The target is a YqcC-like domain-containing protein from Shewanella: MPYIQTVQLLESLEQQLKINHLWSIQSPSDAELASVAPFACDTLRFEQWLQFIFIPKMSMLIQTQSPLPSKISLAPMAEHVWGNRTELAELTKLLAVLDNLLTGQ

The starting binder is an antibody Fv: VH: QVQLVQSGAEVKKPGASVKVSCKASGYTSTSNATNWMRQAPGQGLEWMGWIFSRTRLIKYADKFQGRVTFTLDTSISTAYMELSRLRSDDTAVYYCARFNPDLGNALAYWGQGTLVTVSS VL: DVVMTQSPLSLPVTLGQPASISCRSSQSLVLSDGDNGLHWYLQKPGQSPQLLIYKASDRASGVPDRFSGSGSGTDFTLKISRVEAEDVGVYYCMQNYDLPPTFGQGTKLEIK

Folding the sequences together gives this model.
């Protein structure tokens, strides 16, 4: 399991979200966080889903040395929501690296 | 380039605690992870755990779980390792080290080491 | 835990002769991009460990080209083409593919 590589990509993801002003100070409501839609797309922006659902879930899996997800599509979602924002290209590339790392395990 | 400077050598009695500091200086790293290792005299390297500042992940090696605590003071770029209930077999040089993500996350930056001697 | 096994543990070498150190892991260290999570360190007497080789075969900055790393998966080798006096110390392999990161036992290189 590529735990060390994954945690380093999560550190970079948090940094990129902060640099691009996509990191929120206030948490979404419990109801918003409880969405069952893919990426919580009915209640959360994609960057909120990354910050409040994805990063905490991945951090818990690493902490417990649990299996990491083996199929994930972060980069297609990022291209869908951020594809016209060239200032976010580095963030989108980071998510593609994370997709490839986790898919190839 | 990152430099890691550790606190000085310590002599402790069994049952005491020790707190080793590791100050990062120089300029930026893409990672704020601090790894802790130790090396008993004439022996190999042993990983004790890590602390990541952004995600706030802390992992202790199983052998040290319950006796070791890692903390950070980000205002002075300093990590701390505290080991309690010291035994004579805790006598070792303690190292902090950091990953370099561009080098396959190898431990590229090491402190100078802190000798902790536990004797009665 | 991934067990890293080095051989030999003691390596006396004549100056100017080649040296070879083996490192074996209890599981494959190959990442999805084909890189290996295997790194080599030298600890010179009285010093902290220093990175020599990362990702099995890439030399760190400032490391002389007489040092080379090879291997993939579970079997790795560090070679020194011509041993010099400054190469004395303990060599460690380390894996960072899985948790916890683990080191080999070390190989003490000495000039005989």
């Amino acid at each position: 399991m590529p735990y060390i590589q994954t945690v380093q990509l999560l550190e970079s993801l948090e940094q990129q979200l902060k640099i691009n002003h996509l990191w929120s100070i206030q948490s979404p409501s419990d109801a918003e966080l409880a969405s069952v839609a893919p990426f919580a797309c009915d209640t959360l922006r994609f960057e909120q889903w990354l910050q409040f659902i994805f990063i905490p879930k991945m951090s818990m899996l690493i902490q417990t040395q649990s299996p990491l997800p083996s199929k994930i599509s972060l980069a297609p979602m990022a291209e869908h929501v951020w594809g016209n924002r060239t200032e976010l290209a580095e963030l989108t590339k980071l998510l593609a690296v994370l997709d490839n790392l986790l898919t190839g395990q | 380039q990152v430099q890691l400077v550790q606190s000085g050598a310590e002599v402790k009695k069994p049952g005491a605690s020790v707190k080793v500091s590791c100050k990062a200086s120089g300029y930026t790293s893409t990672s704020n992870a601090t790894n802790w290792m130790r090396q008993a005299p004439g022996q190999g390297l042993e990983w004790m755990g890590w602390i990541f500042s952004r995600t706030r992940l802390i992992k202790y090696a199983d052998k040290f779980q319950g006796r070791v605590t890692f903390t950070l003071d980000t205002s002075i770029s300093t990590a701390y390792m505290e080991l309690s209930r010291l035994r004579s077999d805790d006598t070792a040089v303690y190292y902090c080290a950091r990953f370099n993500p561009d080098l396959g996350n190898a431990l590229a930056y090491w402190g100078q080491g802190t000798l902790v001697t536990v004797s009665s | 835990d991934v067990v890293m096994t080095q051989s030999p543990l003691s390596l006396p070498v004549t100056l100017g002769q080649p040296a070879s150190i083996s490192c074996r892991s209890s599981q494959s260290l190959v990442l999805s991009d084909g890189d290996n999570g295997l790194h080599w360190y030298l600890q010179k007497p009285g010093q902290s460990p220093q990175l020599l080789i990362y990702k099995a075969s890439d030399r760190a900055s400032g490391v002389p080209d007489r040092f080379s790393g090879s291997g993939s998966g579970t079997d790795f080798t560090l070679k020194i083409s011509r041993v010099e006096a400054e190469d004395v110390g303990v060599y460690y392999c380390m894996q960072n593919y899985d948790l916890p990161p683990t080191f080999g036992q070390g190989t003490k290189l000495e000039i005989k």

The site centres on the target's first helix, where nonpolar Ile4 and Val7 lie beside polar Gln8, Glu11 and Gln15, and extends to a patch around Gln63 and Gln65. Numbering is sequential along each chain. All structures and outcomes here are computed, with no measurements behind them. Each variant is built on and compared with the working design, the best so far.

Heavy-chain Phe52Trp and Arg54Asp alter CDR-H2, where Phe52 rests on target Val7 and Glu11, and Arg54 meets Glu11 and Gln15. Does binding rise?

Prediction: No, it stays flat, and neither substitution is kept. Trp52 adds contact with target Gln8, while Asp54 hydrogen-bonds to Gln15 but brings its negative charge near Glu11 and Glu14. Extra contact and repulsion may cancel.

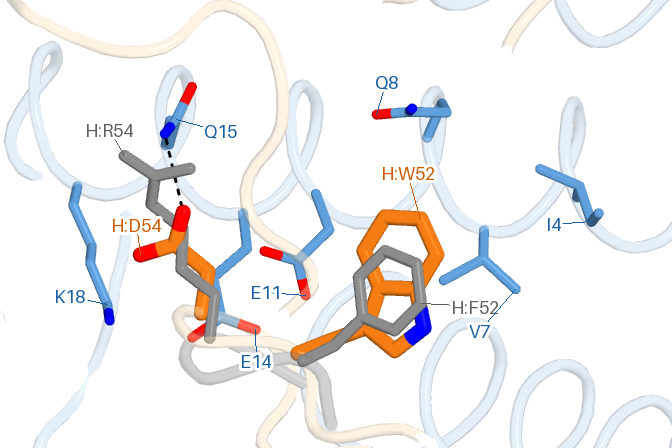
Heavy-chain Phe52Trp and Arg54Asp near target Val7, Gln8, Glu11 and Glu14, with old side chains gray, new ones orange and target residues blue. Throughout, dashed lines are the polar contacts of just the one model drawn; only those that persist from model to model count as bonds in the text.

Light-chain Ser32Asp replaces a CDR-L1 serine touching target Asn100 and Gly104, and Leu99Met replaces a CDR-L3 leucine lying against Tyr3 and Gln65. How does the pair alter recognition?

Prediction: Recognition worsens. The binder cannot be placed reliably on the target, so no contacts reveal which substitution is responsible.

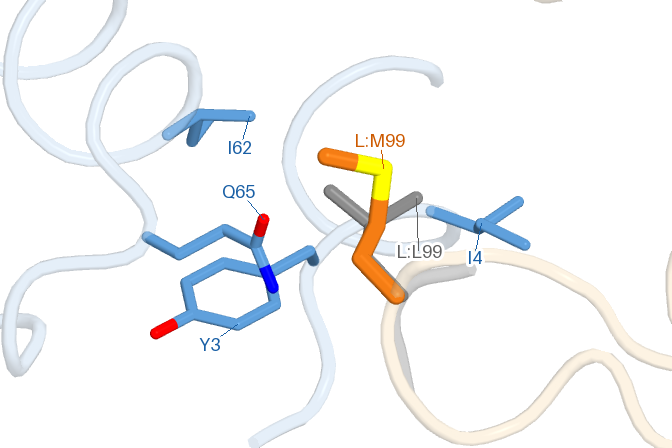
Light-chain Leu99Met beside target Tyr3, Ile4, Ile62 and Gln65.

Heavy-chain Leu57Ser shortens a CDR-H2 side chain that leans on target Val7 and Ser59. Does it damage binding?

Prediction: It doesn't; binding is stable, and Leu57 stays. Serine only grazes Val7, and a neighbouring hydrogen bond to target Gln63 disappears. New contacts from heavy-chain Lys59 and Pro101 may compensate.

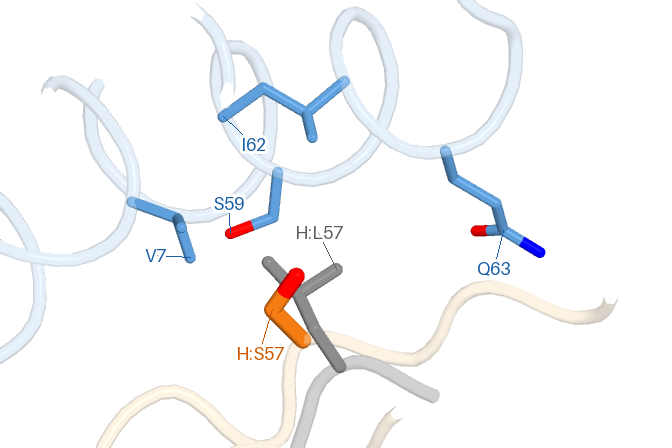
Heavy-chain Leu57Ser with target Val7, Ser59, Ile62 and Gln63.

Light-chain Ser32Gly strips the side chain from a residue that hydrogen-bonds to the backbone of target Asn100 and touches Gly104. Is binding better, or not?

Prediction: Not better; unchanged, so Ser32 stays. Glycine loses the bond and merely brushes Gly104, suggesting that this edge of the site contributes little.

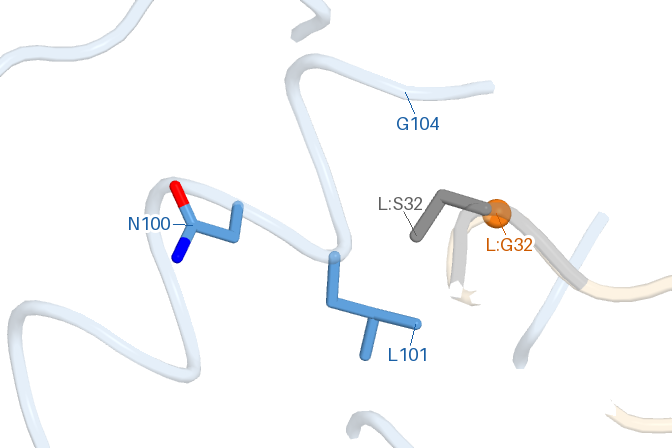
Light-chain Ser32Gly near target Asn100, Leu101 and Gly104.

Heavy-chain Lys59Tyr puts an aromatic ring where a CDR-H2 lysine hydrogen-bonds to target Gln65. Is this a stronger binder than the working design, or a weaker one?

Prediction: A weaker one. No dependable arrangement of the complex emerges, so it is only a guess that the rigid ring fits less well than the flexible lysine.

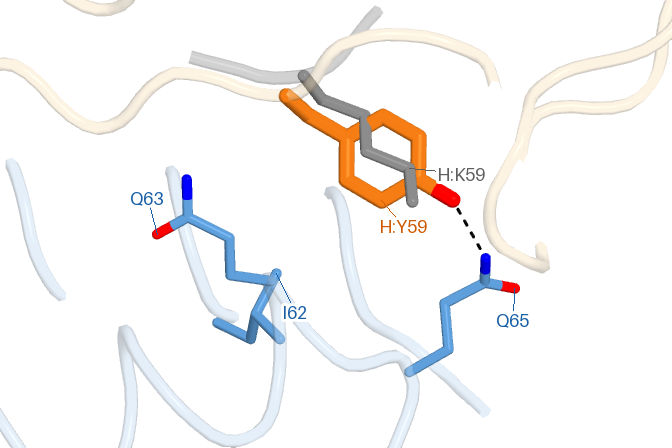
Heavy-chain Lys59Tyr beside target Ile62, Gln63 and Gln65.

Heavy-chain Arg54Tyr and Thr55Tyr replace two residues whose backbones hydrogen-bond to target Glu11. Thr55 also bonds to it through its hydroxyl and touches Leu10. Does binding rise?

Prediction: No, it falls. Tyr54 lies against target Glu11 and Glu14, but Tyr55 finds no lasting contact, and both positions lose their hydrogen bonds. Two bulky rings probably disturb the loop's fit around the carboxylate.

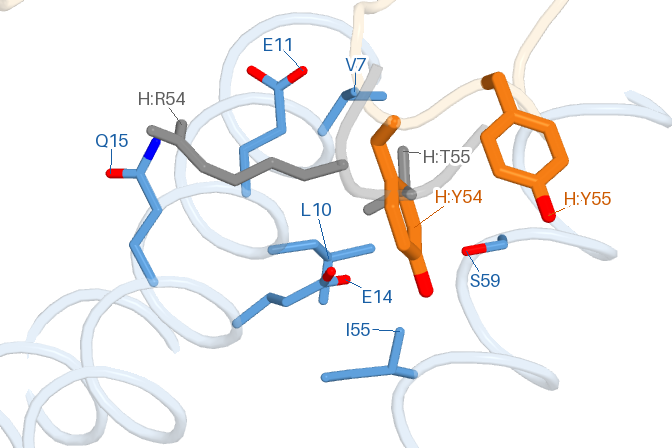
Heavy-chain Arg54Tyr and Thr55Tyr with target Leu10, Glu11, Glu14 and Gln15.

Heavy-chain Phe52Trp now comes with Ile58Thr. Phe52 covers target Val7 and Glu11, and the Ile58 backbone hydrogen-bonds to Gln63. How does recognition change?

Prediction: Recognition improves greatly, and this becomes the working design. Trp52 spans target Ile4, Val7, Gln8 and Glu11, while Thr58 keeps the backbone bond, and a few contacts elsewhere are lost. The larger ring plausibly helps by covering more helix, a benefit Asp54 may have masked earlier, but neither substitution is tested alone.

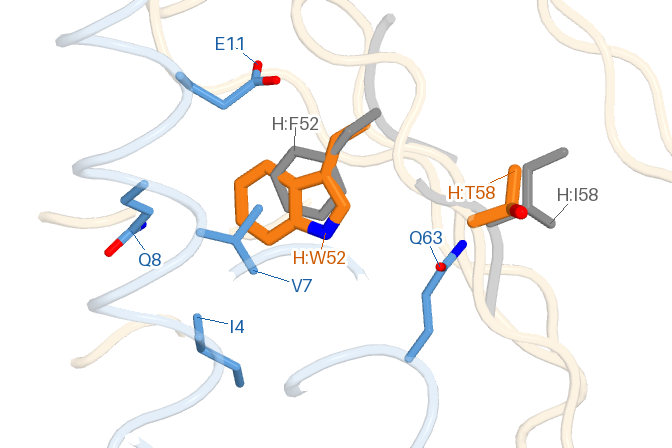
Heavy-chain Phe52Trp and Ile58Thr with target Ile4, Val7, Gln8, Glu11 and Gln63.

Light-chain Leu99His changes the leucine that nestles against target Tyr3 and Gln65 and bonds to Gln65 through its backbone. Does this harm binding?

Prediction: It does; binding suffers badly. Histidine keeps those contacts, although heavy-chain Lys59 loses its hydrogen bond to Gln65. That hardly explains so large a drop; perhaps a flat, polar ring fills this spot less well than leucine.

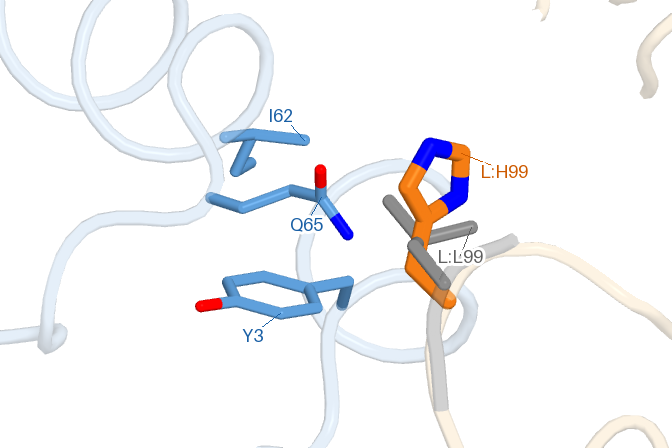
Light-chain Leu99His beside target Tyr3, Ile62 and Gln65.

Heavy-chain Thr55Asn replaces a threonine that holds target Glu11 with both backbone and side chain. Is binding better afterwards, or not?

Prediction: No, it's worse. Asn55 retains the backbone bond and packing but loses the side-chain bond. Threonine's hydroxyl seems better placed for the carboxylate than the longer amide.

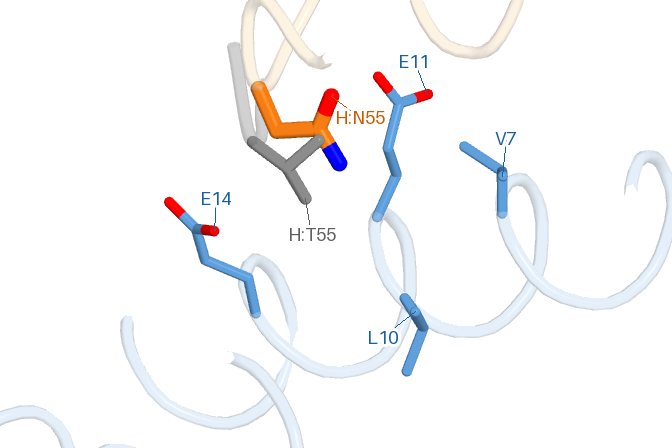
Heavy-chain Thr55Asn near target Val7, Leu10, Glu11 and Glu14.

Heavy-chain Arg54Lys is paired with light-chain Leu99Asn. The arginine currently lies along target Glu11, Glu14 and Gln15, and the leucine against Tyr3 and Gln65. Which describes this variant, a stronger binder or a weaker one?

Prediction: A much weaker one. Both backbone hydrogen bonds survive, but packing shrinks to Glu11 for Lys54 and Tyr3 for Asn99. Losing a nonpolar leucine would fit the histidine result, though either substitution could contribute.

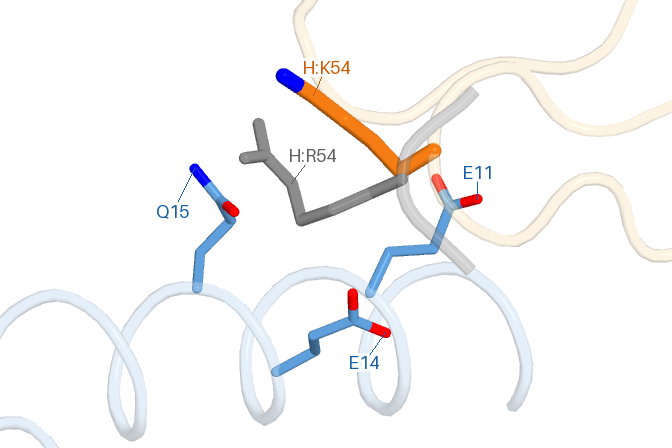
Heavy-chain Arg54Lys with target Glu11, Glu14 and Gln15.

Heavy-chain Pro101Lys adds a positive charge in CDR-H3, where proline only skims target Gln8. Does binding rise?

Prediction: No, it stays flat, and the proline remains. Lysine also scarcely reaches Gln8, so this side chain probably has little part in the interface.

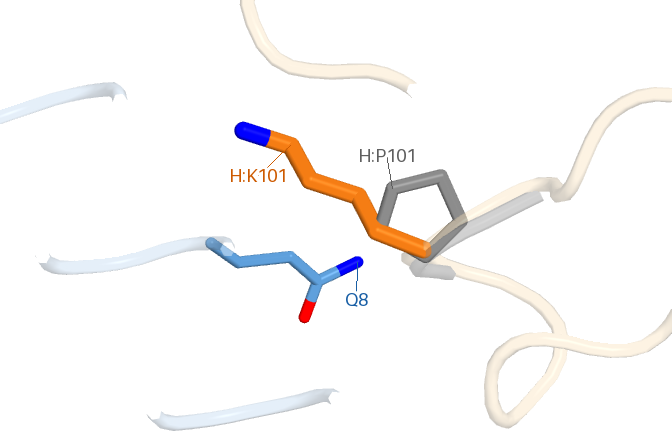
Heavy-chain Pro101Lys near target Gln8.

Light-chain Pro101Leu changes a CDR-L3 proline that has no consistent target contact in the working design. How does it affect recognition?

Prediction: Recognition improves, and the substitution is carried forward. Leucine just reaches target Ile4, and heavy-chain Lys59 gains packing against Gln63. These small changes explain the gain only partly; removing proline may also let the loop settle differently.

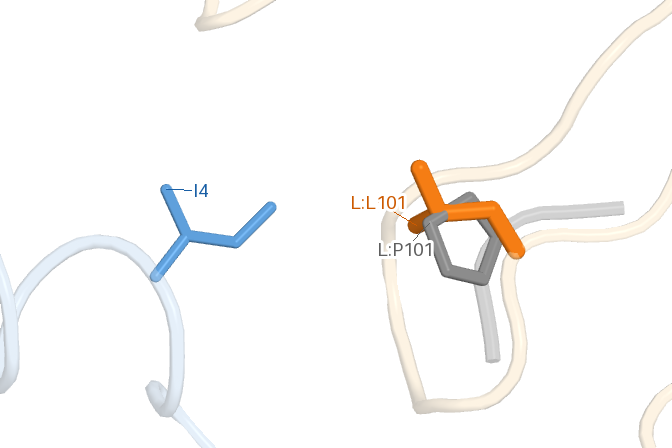
Light-chain Pro101Leu near target Ile4.

Heavy-chain Trp52Tyr shrinks the ring spanning target Ile4, Val7, Gln8 and Glu11, while Asn105Lys replaces a CDR-H3 residue that touches Ile4 and hydrogen-bonds to Gln8. Do they damage binding?

Prediction: They do; binding suffers severely. The modelled complex is too uncertain for contacts to be read. Less ring surface, a long charged side chain beside Ile4, or both could be the cause.

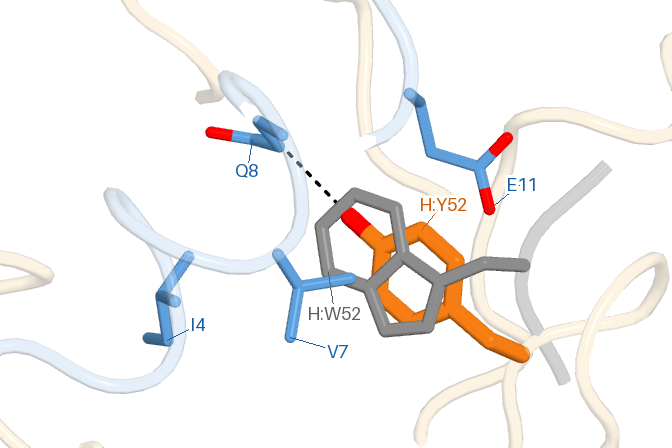
Heavy-chain Trp52Tyr with target Ile4, Val7, Gln8 and Glu11.

Heavy-chain Arg54Thr swaps out the arginine that now rests on target Glu11 and Gln15 and hydrogen-bonds to Glu11 only through its backbone. Is binding better, or not?

Prediction: Better, yes, and Thr54 joins the working design. It keeps the backbone bond, adds side-chain bonds to Glu11 and Gln15, and touches Glu14 too. Even beside two acidic residues, a well-placed hydroxyl appears more useful than a long, positively charged side chain.

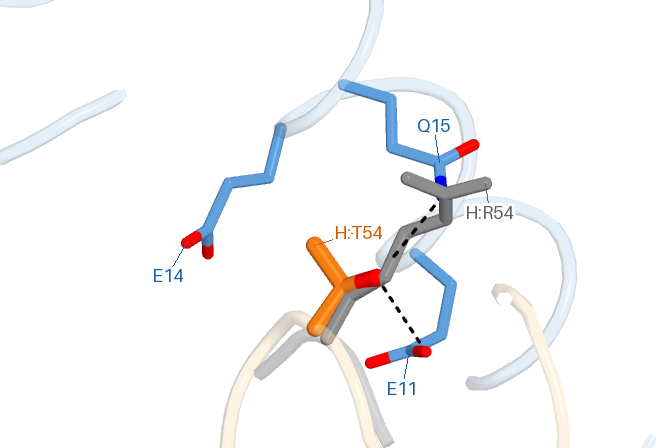
Heavy-chain Arg54Thr beside target Glu11, Glu14 and Gln15.

Heavy-chain Thr54Asn replaces that hydroxyl's bonds to target Glu11 and Gln15 with whatever an amide can offer, and Thr58Ile restores isoleucine where the backbone bonds to Gln63. Is the variant stronger or weaker?

Prediction: Far weaker. Asn54 still bonds to Glu11 but loses Glu14 and Gln15, and heavy-chain Ser53 loses its own bond to Glu11. Ile58 keeps the backbone bond. The thinner polar network is a likely cause, though position 58 may share responsibility.

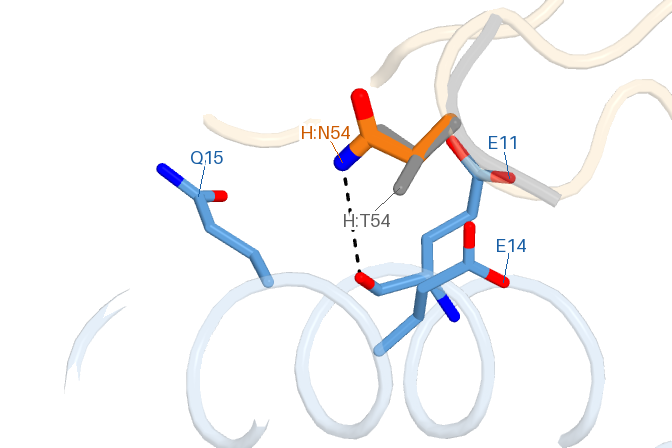
Heavy-chain Thr54Asn with target Glu11, Glu14 and Gln15.

Heavy-chain Thr30Asn changes a CDR-H1 threonine that hydrogen-bonds to target Gln15. How does recognition respond?

Prediction: Recognition is unchanged, and Thr30 stays. Asparagine makes no stable target contact. The lost bond may be dispensable because heavy-chain Ser31 and Thr54 also engage Gln15.

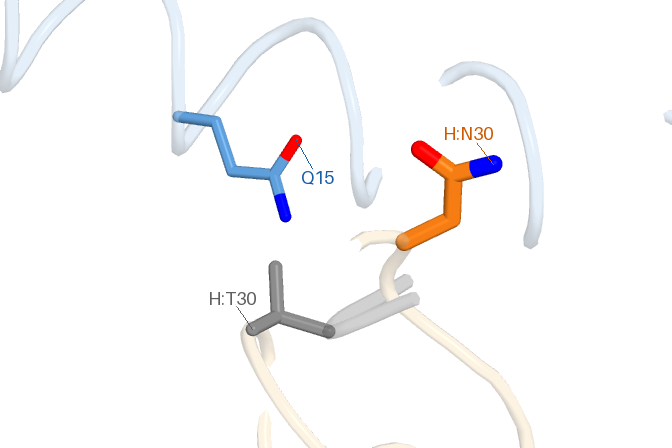
Heavy-chain Thr30Asn near target Gln15.

The best design overall carries heavy-chain Phe52Trp, Arg54Thr and Ile58Thr with light-chain Pro101Leu. Its interface is modelled with confidence, and it is predicted to bind far better than the start.

Its sequence is: VH: QVQLVQSGAEVKKPGASVKVSCKASGYTSTSNATNWMRQAPGQGLEWMGWIWSTTRLTKYADKFQGRVTFTLDTSISTAYMELSRLRSDDTAVYYCARFNPDLGNALAYWGQGTLVTVSS VL: DVVMTQSPLSLPVTLGQPASISCRSSQSLVLSDGDNGLHWYLQKPGQSPQLLIYKASDRASGVPDRFSGSGSGTDFTLKISRVEAEDVGVYYCMQNYDLPLTFGQGTKLEIK

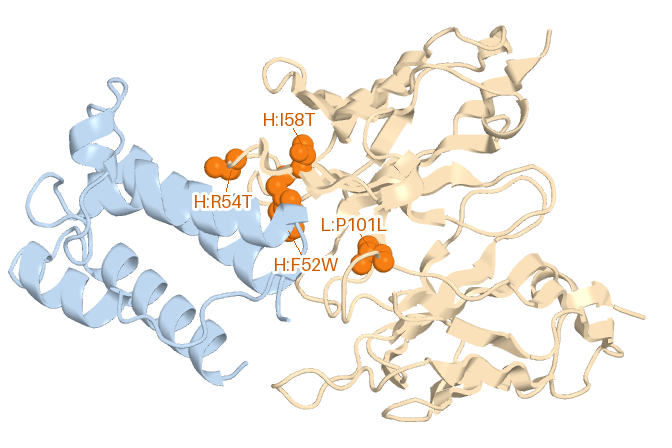
The whole final complex, with the target pale blue, the binder pale orange and side chains that differ from the start as orange spheres.

Against this target, the predictions favor a binder that covers the first helix with aromatic rings and surrounds Glu11 with short hydrogen-bond donors. Heavy-chain Trp50, Trp52 and Phe99 gather on target Ile4, with Trp52 reaching along to Glu11 and Asn105 bonding to Gln8. Heavy-chain Ser53, Thr54 and Thr55 supply hydroxyls to target Glu11, and single substitutions support threonine at both 54 and 55. Trp52 and Thr58 are favored as a pair, their separate shares unresolved.

Around target Tyr3, Gln63 and Gln65, the predictions favor lysine at heavy-chain 59 and nonpolar leucine at light-chain 99, with another leucine at light-chain 101 near target Ile4. They disfavor paired bulky rings at heavy-chain 54 and 55, tyrosine at heavy-chain 59, and polar replacements for light-chain Leu99. Heavy-chain 30, 57 and 101 and light-chain 32 each tolerate the single substitution tried, with no predicted gain.